Minibinder substitutions against a phosphoadenosine phosphosulfate reductase family protein

The target is a phosphoadenosine phosphosulfate reductase family protein from Bacillaceae, or possibly one domain of it.

Target sequence: MKTIAWFSGGVSSFISIYLLKDQIDEIYFIDVKEQHPDTYRFLRDCEKAIGRKFTIIKNEKTHSAMDTIRKRRYINGPSGAPCTSELKRKVRQRWEQTQDDLLRYVWGYDSEEKHRAERLLQTTPEHEHVFPLIDAMLTKDEVHGLLERLGIKRPLMYELGFRNNNCVGCVKGGMGYWNIIRKHFPERFKEMAALEREIGATCIKGIYLDELEPGRGHIEDEVMGECGILCEIAYGNIVG

Starting binder: MEELKAIDRELEELIRQAKKPDHKAYLKVLRLEARRVMKVVERTGLKTKEIREDVRRHTNTIRQDVIDFVREYQ

Here is the predicted structure of the unmutated complex.
């Protein structure tokens, strides 16, 4: 049995690793071009805090979410976003093909996300899965509080008002998310808006980003999951 | 085992009193550790000297961590 953690770049992901640091065999981070640069500072701080190396891997042919979307000609589909599929899920699946051991995965779902854990257990029964944040009954606020207690500065995206550390300009975001992206990352907003028009698809159902009114949406009311290494359904019973 | 149960009860009260999320989170982690040690005691019955020594070390570490928390945040 080999215990693996897939570090997402997020606070919850690290705290789950921290709680099980002596039980985890290998820690991987999947590199995607559109990650905020401060994610790498956070990764280094996490390595230092637990004395463990995080192995960085990526899709060897491409690691750009924007390029992947452009090539695949869709933004959201029945199996989720093409960037998640090509840059996360398939990278994990190729890695798994080189493994001889039974696998146990460590996940960063907190006590308010039990439904995601239950869904994962049903859809991926070939592996063991552990949920240290749920086991400790930690809420999202408590998870962030523990990081603060460890003296680790959280990724800059959280300080800008985002609720996760997904790629800058994640296609899973709603109106509130994209208006905060427009405020802090206007060039990325423009790039995605242009890509939407190029391919005739939208991040937000029924609305092109260049039609989105500033001030629309409220990010606290939006359901936006962390970008994961498993199938993410934008339009199904997986979406919370 | 009786010491672990006392630690668990103290942590329950400390968690109830804590106002700050980082304090609650830390105390909840300590409680999880205490309960893990309690499960080792139940599963093993403290059959070997090695197990008894490990349980004692972990229990003492948890107790000291609780003492240190209380001293810092009284």
């Amino acid at each position: 049995m080999k215990t693996i953690a897939w570090f997402s770049g997020g606070v919850s992901s690290f705290i789950s690793i921290y709680l099980l640091k002596d039980q985890i065999d290998e820690i991987y981070f999947i590199d995607v071009k559109e990650q905020h640069p401060d994610t790498y500072r956070f990764l280094r701080d996490c390595e230092k805090a637990i004395g463990r190396k995080f192995t960085i891997i990526k899709n060897e042919k491409t690691h750009s979410a924007m390029d992947t979307i452009r090539k695949r000609r869709y933004i959201n589909g029945p199996s989720g976003a093409p960037c998640t599929s090509e840059l996360k899920r398939k990278v994990r699946q190729r890695w798994e093909q080189t493994q001889d051991d039974l696998l146990r995965y460590v996940w960063g779902y907190d006590s308010e996300e039990k439904h995601r854990a239950e869904r994962l257990l049903q859809t991926t029964p070939e592996h063991e899965h552990v949920f240290p944040l749920i086991d400790a009954m930690l809420t999202k606020d408590e998870v962030h509080g523990l990081l603060e207690r460890l003296g680790i500065k959280r990724p800059l995206m959280y300080e800008l008002g985002f609720r996760n550390n997904n790629c800058v300009g994640c296609v899973k975001g709603g109106m509130g998310y994209w208006n905060i992206i427009r405020k802090h990352f206007p060039e990325r907003f423009k790039e995605m808006a242009a890509l939407e028009r190029e391919i005739g698809a939208t991040c937000i159902k029924g609305i092109y980003l260049d039609e989105l009114e500033p001030g629309r949406g409220h990010i606290e009311d939006e359901v936006m999951g962390e970008c994961g290494i498993l199938c993410e359904i934008a339009y199904g019973n997986i979406v919370g | 085992m009786e010491e672990l149960k006392a630690i668990d009860r103290e942590l329950e009260e400390l968690i109830r009193q804590a106002k700050k999320p980082d304090h609650k989170a830390y105390l909840k982690v300590l409680r999880l550790e205490a309960r893990r040690v309690m499960k080792v005691v139940e599963r093993t019955g403290l059959k070997t000297k090695e197990i008894r020594e490990d349980v004692r070390r972990h229990t003492n570490t948890i107790r000291q961590d609780v003492i240190d928390f209380v001293r810092e945040y009284q």

All structures and binding effects here are computed, and none has been tested by experiment.

Round 1. A25->G is expected to reduce affinity. In the starting binder, A25 lies in the second helix and packs against target E142, but with glycine the model cannot place the binder reliably. Losing the methyl group and loosening the helix may be more than this starting interface can tolerate.

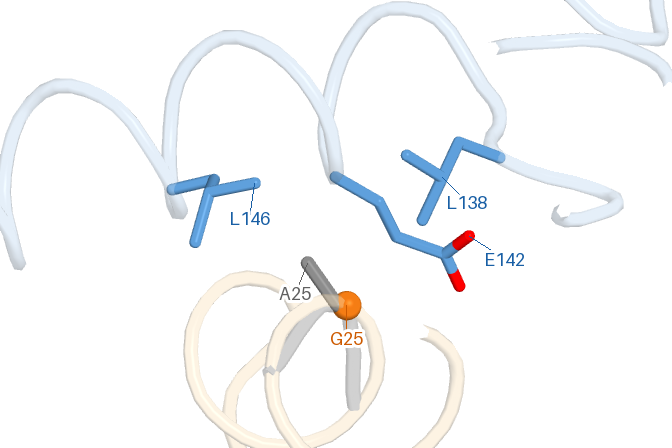
A25->G overlaid on the earlier pose beside target L138, E142 and L146, with the old side chain in gray, the new one in orange and target residues in blue. Throughout, dashed lines are the polar contacts of just the one model drawn; the description keeps to bonds found in a majority of the models.

Round 2. E12->D ranks worse than the starting design. E12, in the binder's first helix, has no lasting contact with the target, yet shortening it leaves the binding mode uncertain. The contacts offer no explanation, although aspartate is generally a poorer helix former than glutamate.

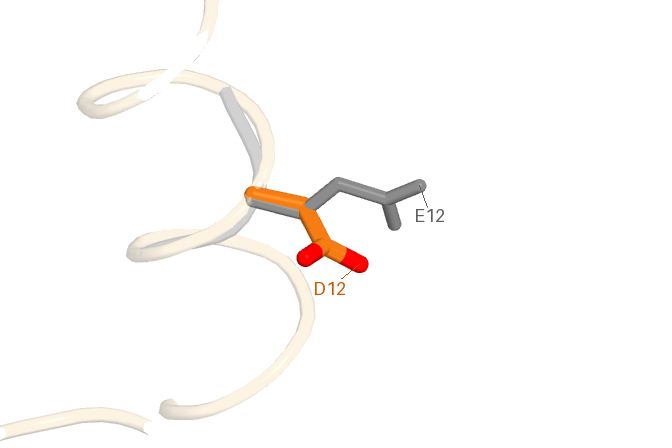
E12->D overlaid on the earlier pose, with no target residue near enough to draw.

Round 3. With F69->Y, predicted binding is weaker. F69 sits in the binder's third helix and only grazes target R149. Tyrosine adds a polar hydroxyl to the ring, and no dependable complex emerges. So marginal a contact does not readily account for the loss.

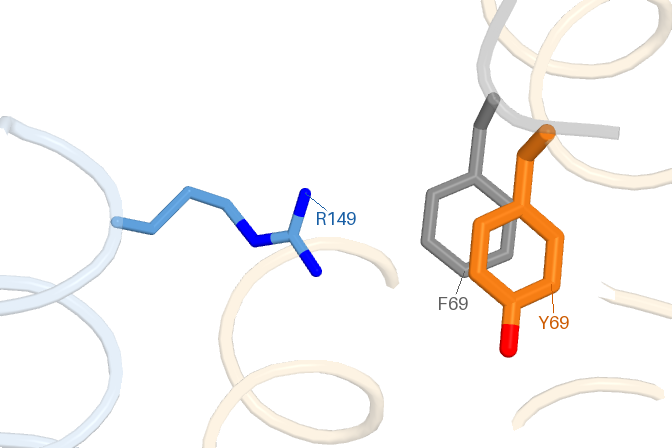
F69->Y near target R149.

Round 4. K20->R + A25->G + Y26->H is disfavored by the calculation. Binder K20 is a loop residue without a steady target contact, while A25 and Y26 in the second helix rest on target E142 and R149, respectively. The variant has no well-defined placement. Histidine offers less surface to R149 than tyrosine does, but the glycine was already unfavorable alone, so the other substitutions cannot be judged.

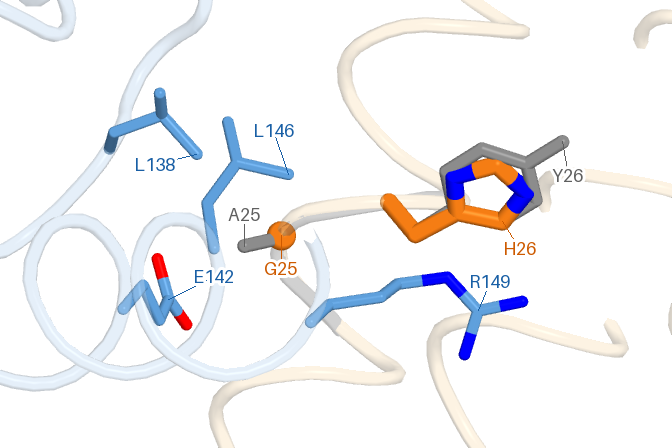
A25->G and Y26->H overlaid on the earlier pose, with target L138, E142, L146 and R149.

Round 5. Affinity is expected to fall with A25->S + K28->A. Binder K28, also in the second helix, forms a salt bridge with target E142, hydrogen bonds to the backbone of M137 and packs against L138 and E142. Alanine has neither the reach nor the charge for this role, and serine makes neighboring position 25 more polar. The model finds no convincing pose. Losing the lysine is a plausible cause, though it is not isolated here.

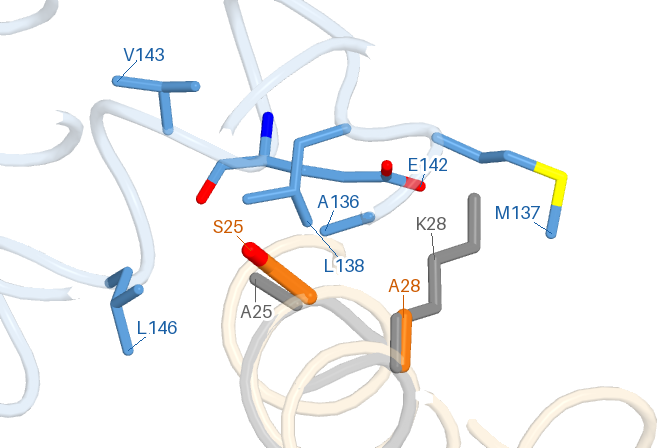
K28->A and A25->S overlaid on the earlier pose, with target A136, M137, L138, E142, V143 and L146.

Round 6. L32->W makes predicted binding much stronger. Leucine at this second-helix position packs on target D135 and A136. Tryptophan keeps that packing and also reaches target L19 and L20, while binder V29 gains contact with target L146. The broad indole ring probably covers a hydrophobic patch that leucine is too small to span. This variant becomes the running best.

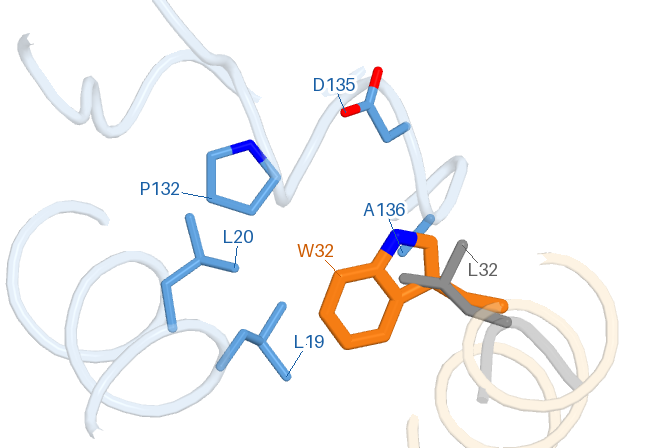
L32->W with target L19, L20, P132, D135 and A136.

Round 7. K24->R + A25->G ranks better than the running best, and both substitutions carry forward. Lysine at binder position 24 only packs against target E142, whereas arginine adds a salt bridge, a pairing well suited to its guanidinium group. A25, which by now packs on target E142 and L146, gives way to a glycine that merely brushes those residues and L138. Since glycine alone was disfavored in round 1, W32 or R24 may be compensating for it, or it may fit differently alongside them. Neither substitution can take the credit alone.

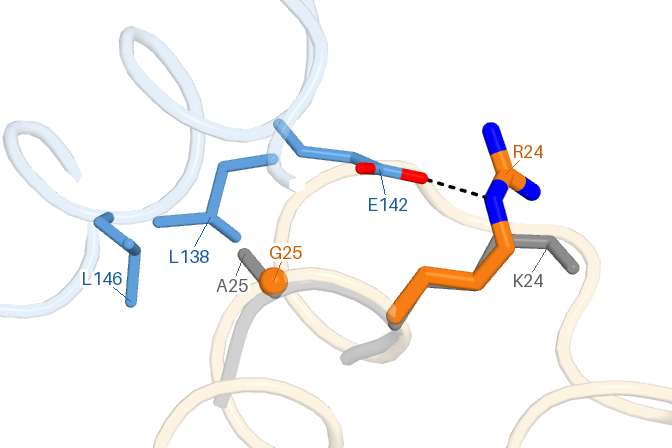
A25->G and K24->R with target L138, E142 and L146.

Round 8. The calculation strongly disfavors K28->W. Tryptophan cannot reproduce the lysine's salt bridge to target E142 and is poorly shaped to replace its hydrogen bond to the M137 backbone. The binder no longer has a reliable position on the target. Together with round 5, this suggests that the site needs a slender, positively charged side chain.

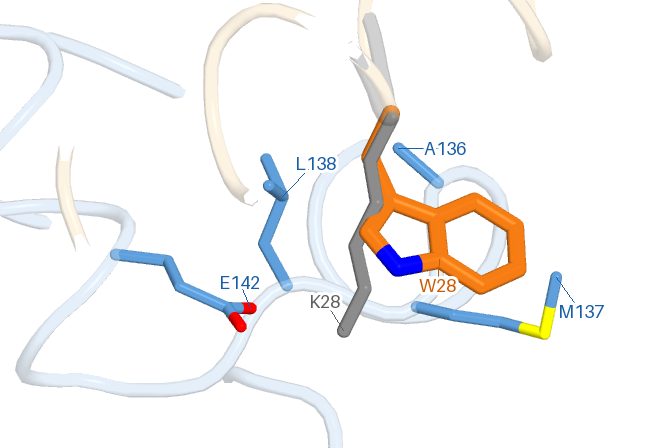
K28->W overlaid on the earlier pose, with target A136, M137, L138 and E142.

Round 9. D8->E + R56->E + Q74->L is expected to enhance affinity. These binder positions lie in the first helix, the third helix and the C-terminal tail, and none holds a steady target contact before or after. The gain is therefore unexplained by contacts. Helix stability or a more negative overall charge might contribute. All three substitutions enter the running best.

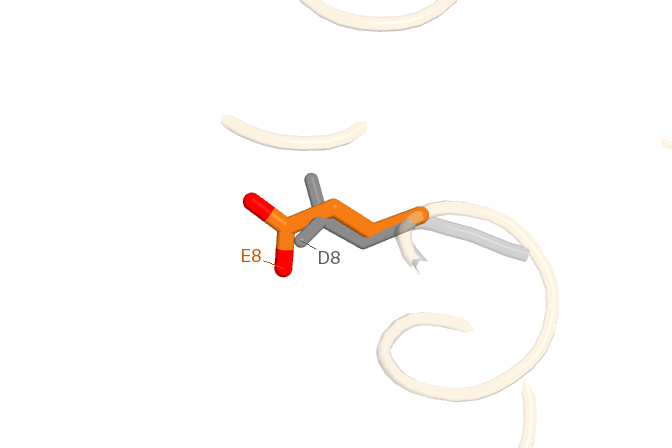
D8->E, with no target residue near enough to draw.

Round 10. E72->Q leaves predicted binding essentially unchanged. Near the end of the binder's third helix, neither glutamate nor its neutral amide counterpart engages the target consistently. The negative charge appears dispensable, and the running best keeps E72.

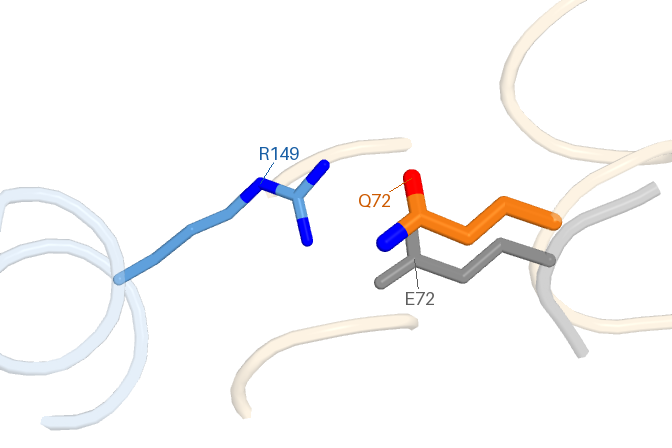
E72->Q near target R149.

Round 11. E72->H ranks about level with the running best. The imidazole ring also finds no lasting partner on the target, which suggests that this position tolerates varied polar side chains. Again E72 stays.

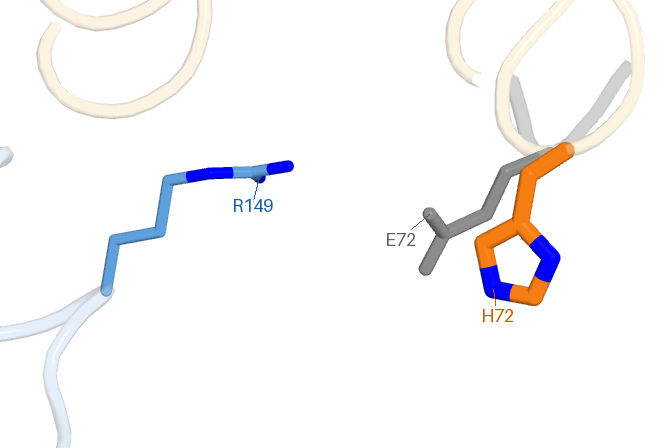
E72->H near target R149.

Round 12. For R24->Y + R35->Y + R36->A, predicted binding is much weaker. All three arginines belong to the binder's second helix. R24 pairs with target E142, while R35 lightly touches M137 and R36 skims L19 and Q23. Without them, the model cannot settle on a trustworthy complex. The R24 salt bridge is the most obvious casualty, but the broad loss of positive charge along this helix may matter too.

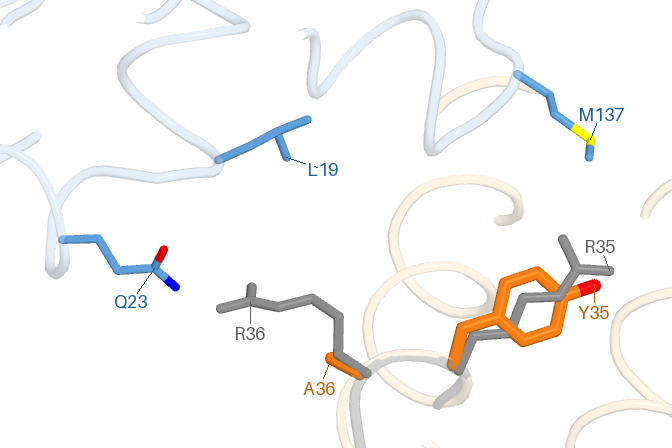
R36->A and R35->Y overlaid on the earlier pose, with target L19, Q23 and M137.

Round 13. H58->K is favored by the calculation and joins the running best. Neither residue at this position in the binder's third helix makes steady contact with the target, so the interface gives no direct reason. Lysine's greater helix propensity could help indirectly.

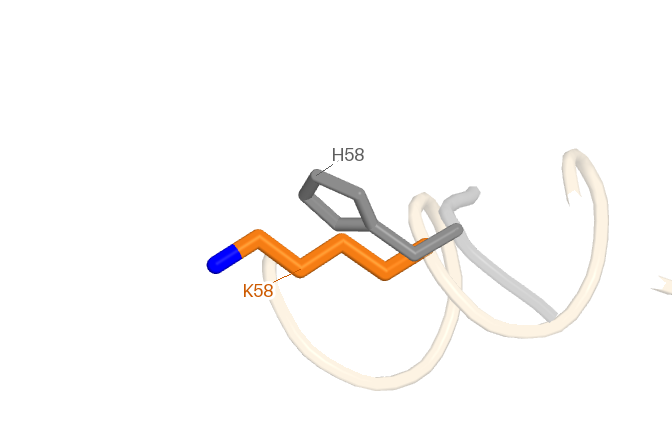
H58->K, with no target residue near enough to draw.

Round 14. G25->P is expected to reduce affinity sharply. Proline packs on target E142 and L146, which glycine hardly reaches, and binder D22 gains a salt bridge to target R149. However, binder P21 loses its packing on target D141 and E142, and the salt bridge from R24 to E142 disappears. Proline's rigid ring and missing backbone NH probably distort or shift the start of the second helix, at a cost the new contacts do not repay.

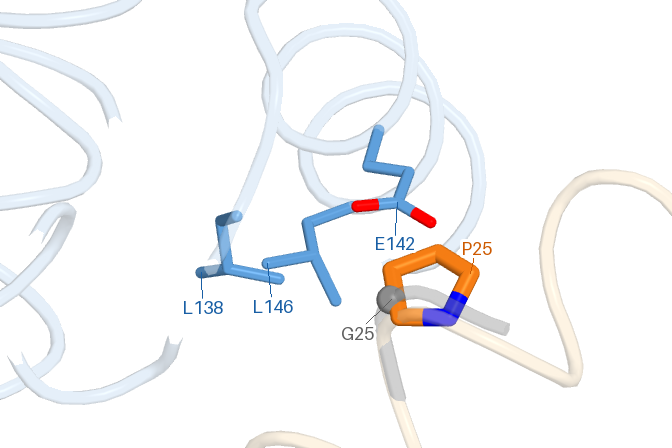
G25->P with target L138, E142 and L146.

Round 15. W32->L + R36->N + L74->F ranks far worse than the running best. Leucine at binder position 32 retains target D135 and A136 but gives up L19 and L20. Asparagine at 36 also loses the arginine's faint contacts with target L19, L20 and Q23, while position 74 has no steady contact either way. Round 6 points to the loss of tryptophan as the likely main cause, though the other substitutions may contribute.

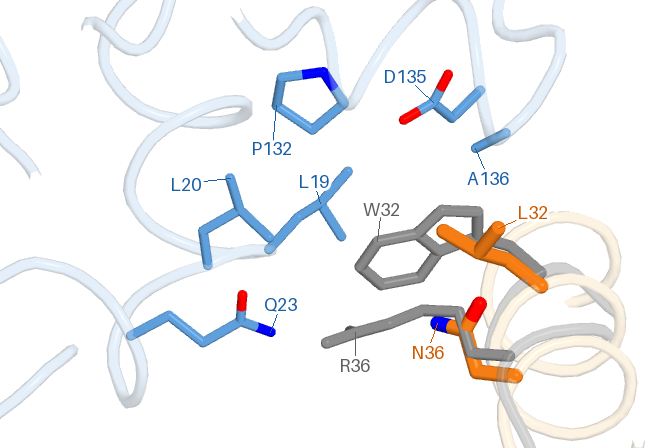
W32->L and R36->N with target L19, L20, Q23, P132, D135 and A136.

The best design overall comes from round 13 and carries D8->E + K24->R + A25->G + L32->W + R56->E + H58->K + Q74->L. It ranks far better than the start, and its interface is modeled with confidence.

Final binder: MEELKAIERELEELIRQAKKPDHRGYLKVLRWEARRVMKVVERTGLKTKEIREDVERKTNTIRQDVIDFVREYL

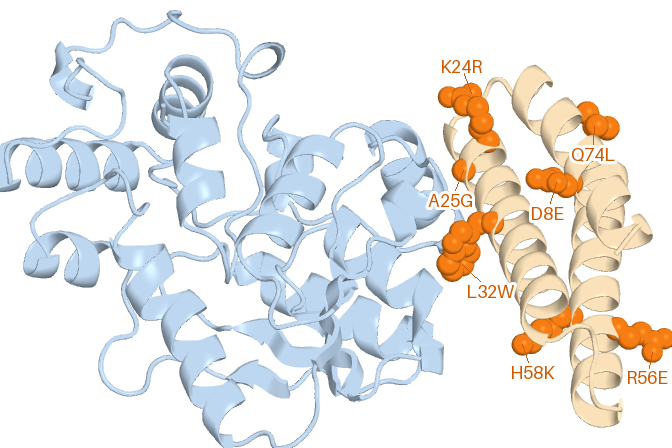
The whole final complex, with the target in pale blue, the binder in pale orange and side chains that differ from the start as orange spheres.

The predictions favor a binder whose second helix serves both a hydrophobic patch and an acidic site on this target. The clearest preference is for a large aromatic side chain at binder position 32, where tryptophan spans target L19, L20, D135 and A136, with nonpolar V29 alongside on L19 and L146. Around target E142, the favored designs present long, positive side chains: R24 for a salt bridge, and K28 for both a salt bridge and a hydrogen bond to the M137 backbone. Binder P21 on target D141 and E142, D22 on G145 and Y26 on R149 complete the interface, though none is varied alone.

The calculations argue against shrinking W32, replacing K28 with a neutral residue, stripping the arginines from the second helix together, or putting proline at 25. Glycine at 25 is supported only in the company of R24 and W32. Outside the main interface, position 72 is tolerant, but E12->D and F69->Y are disfavored in the starting design, so even conservative substitutions there need checking.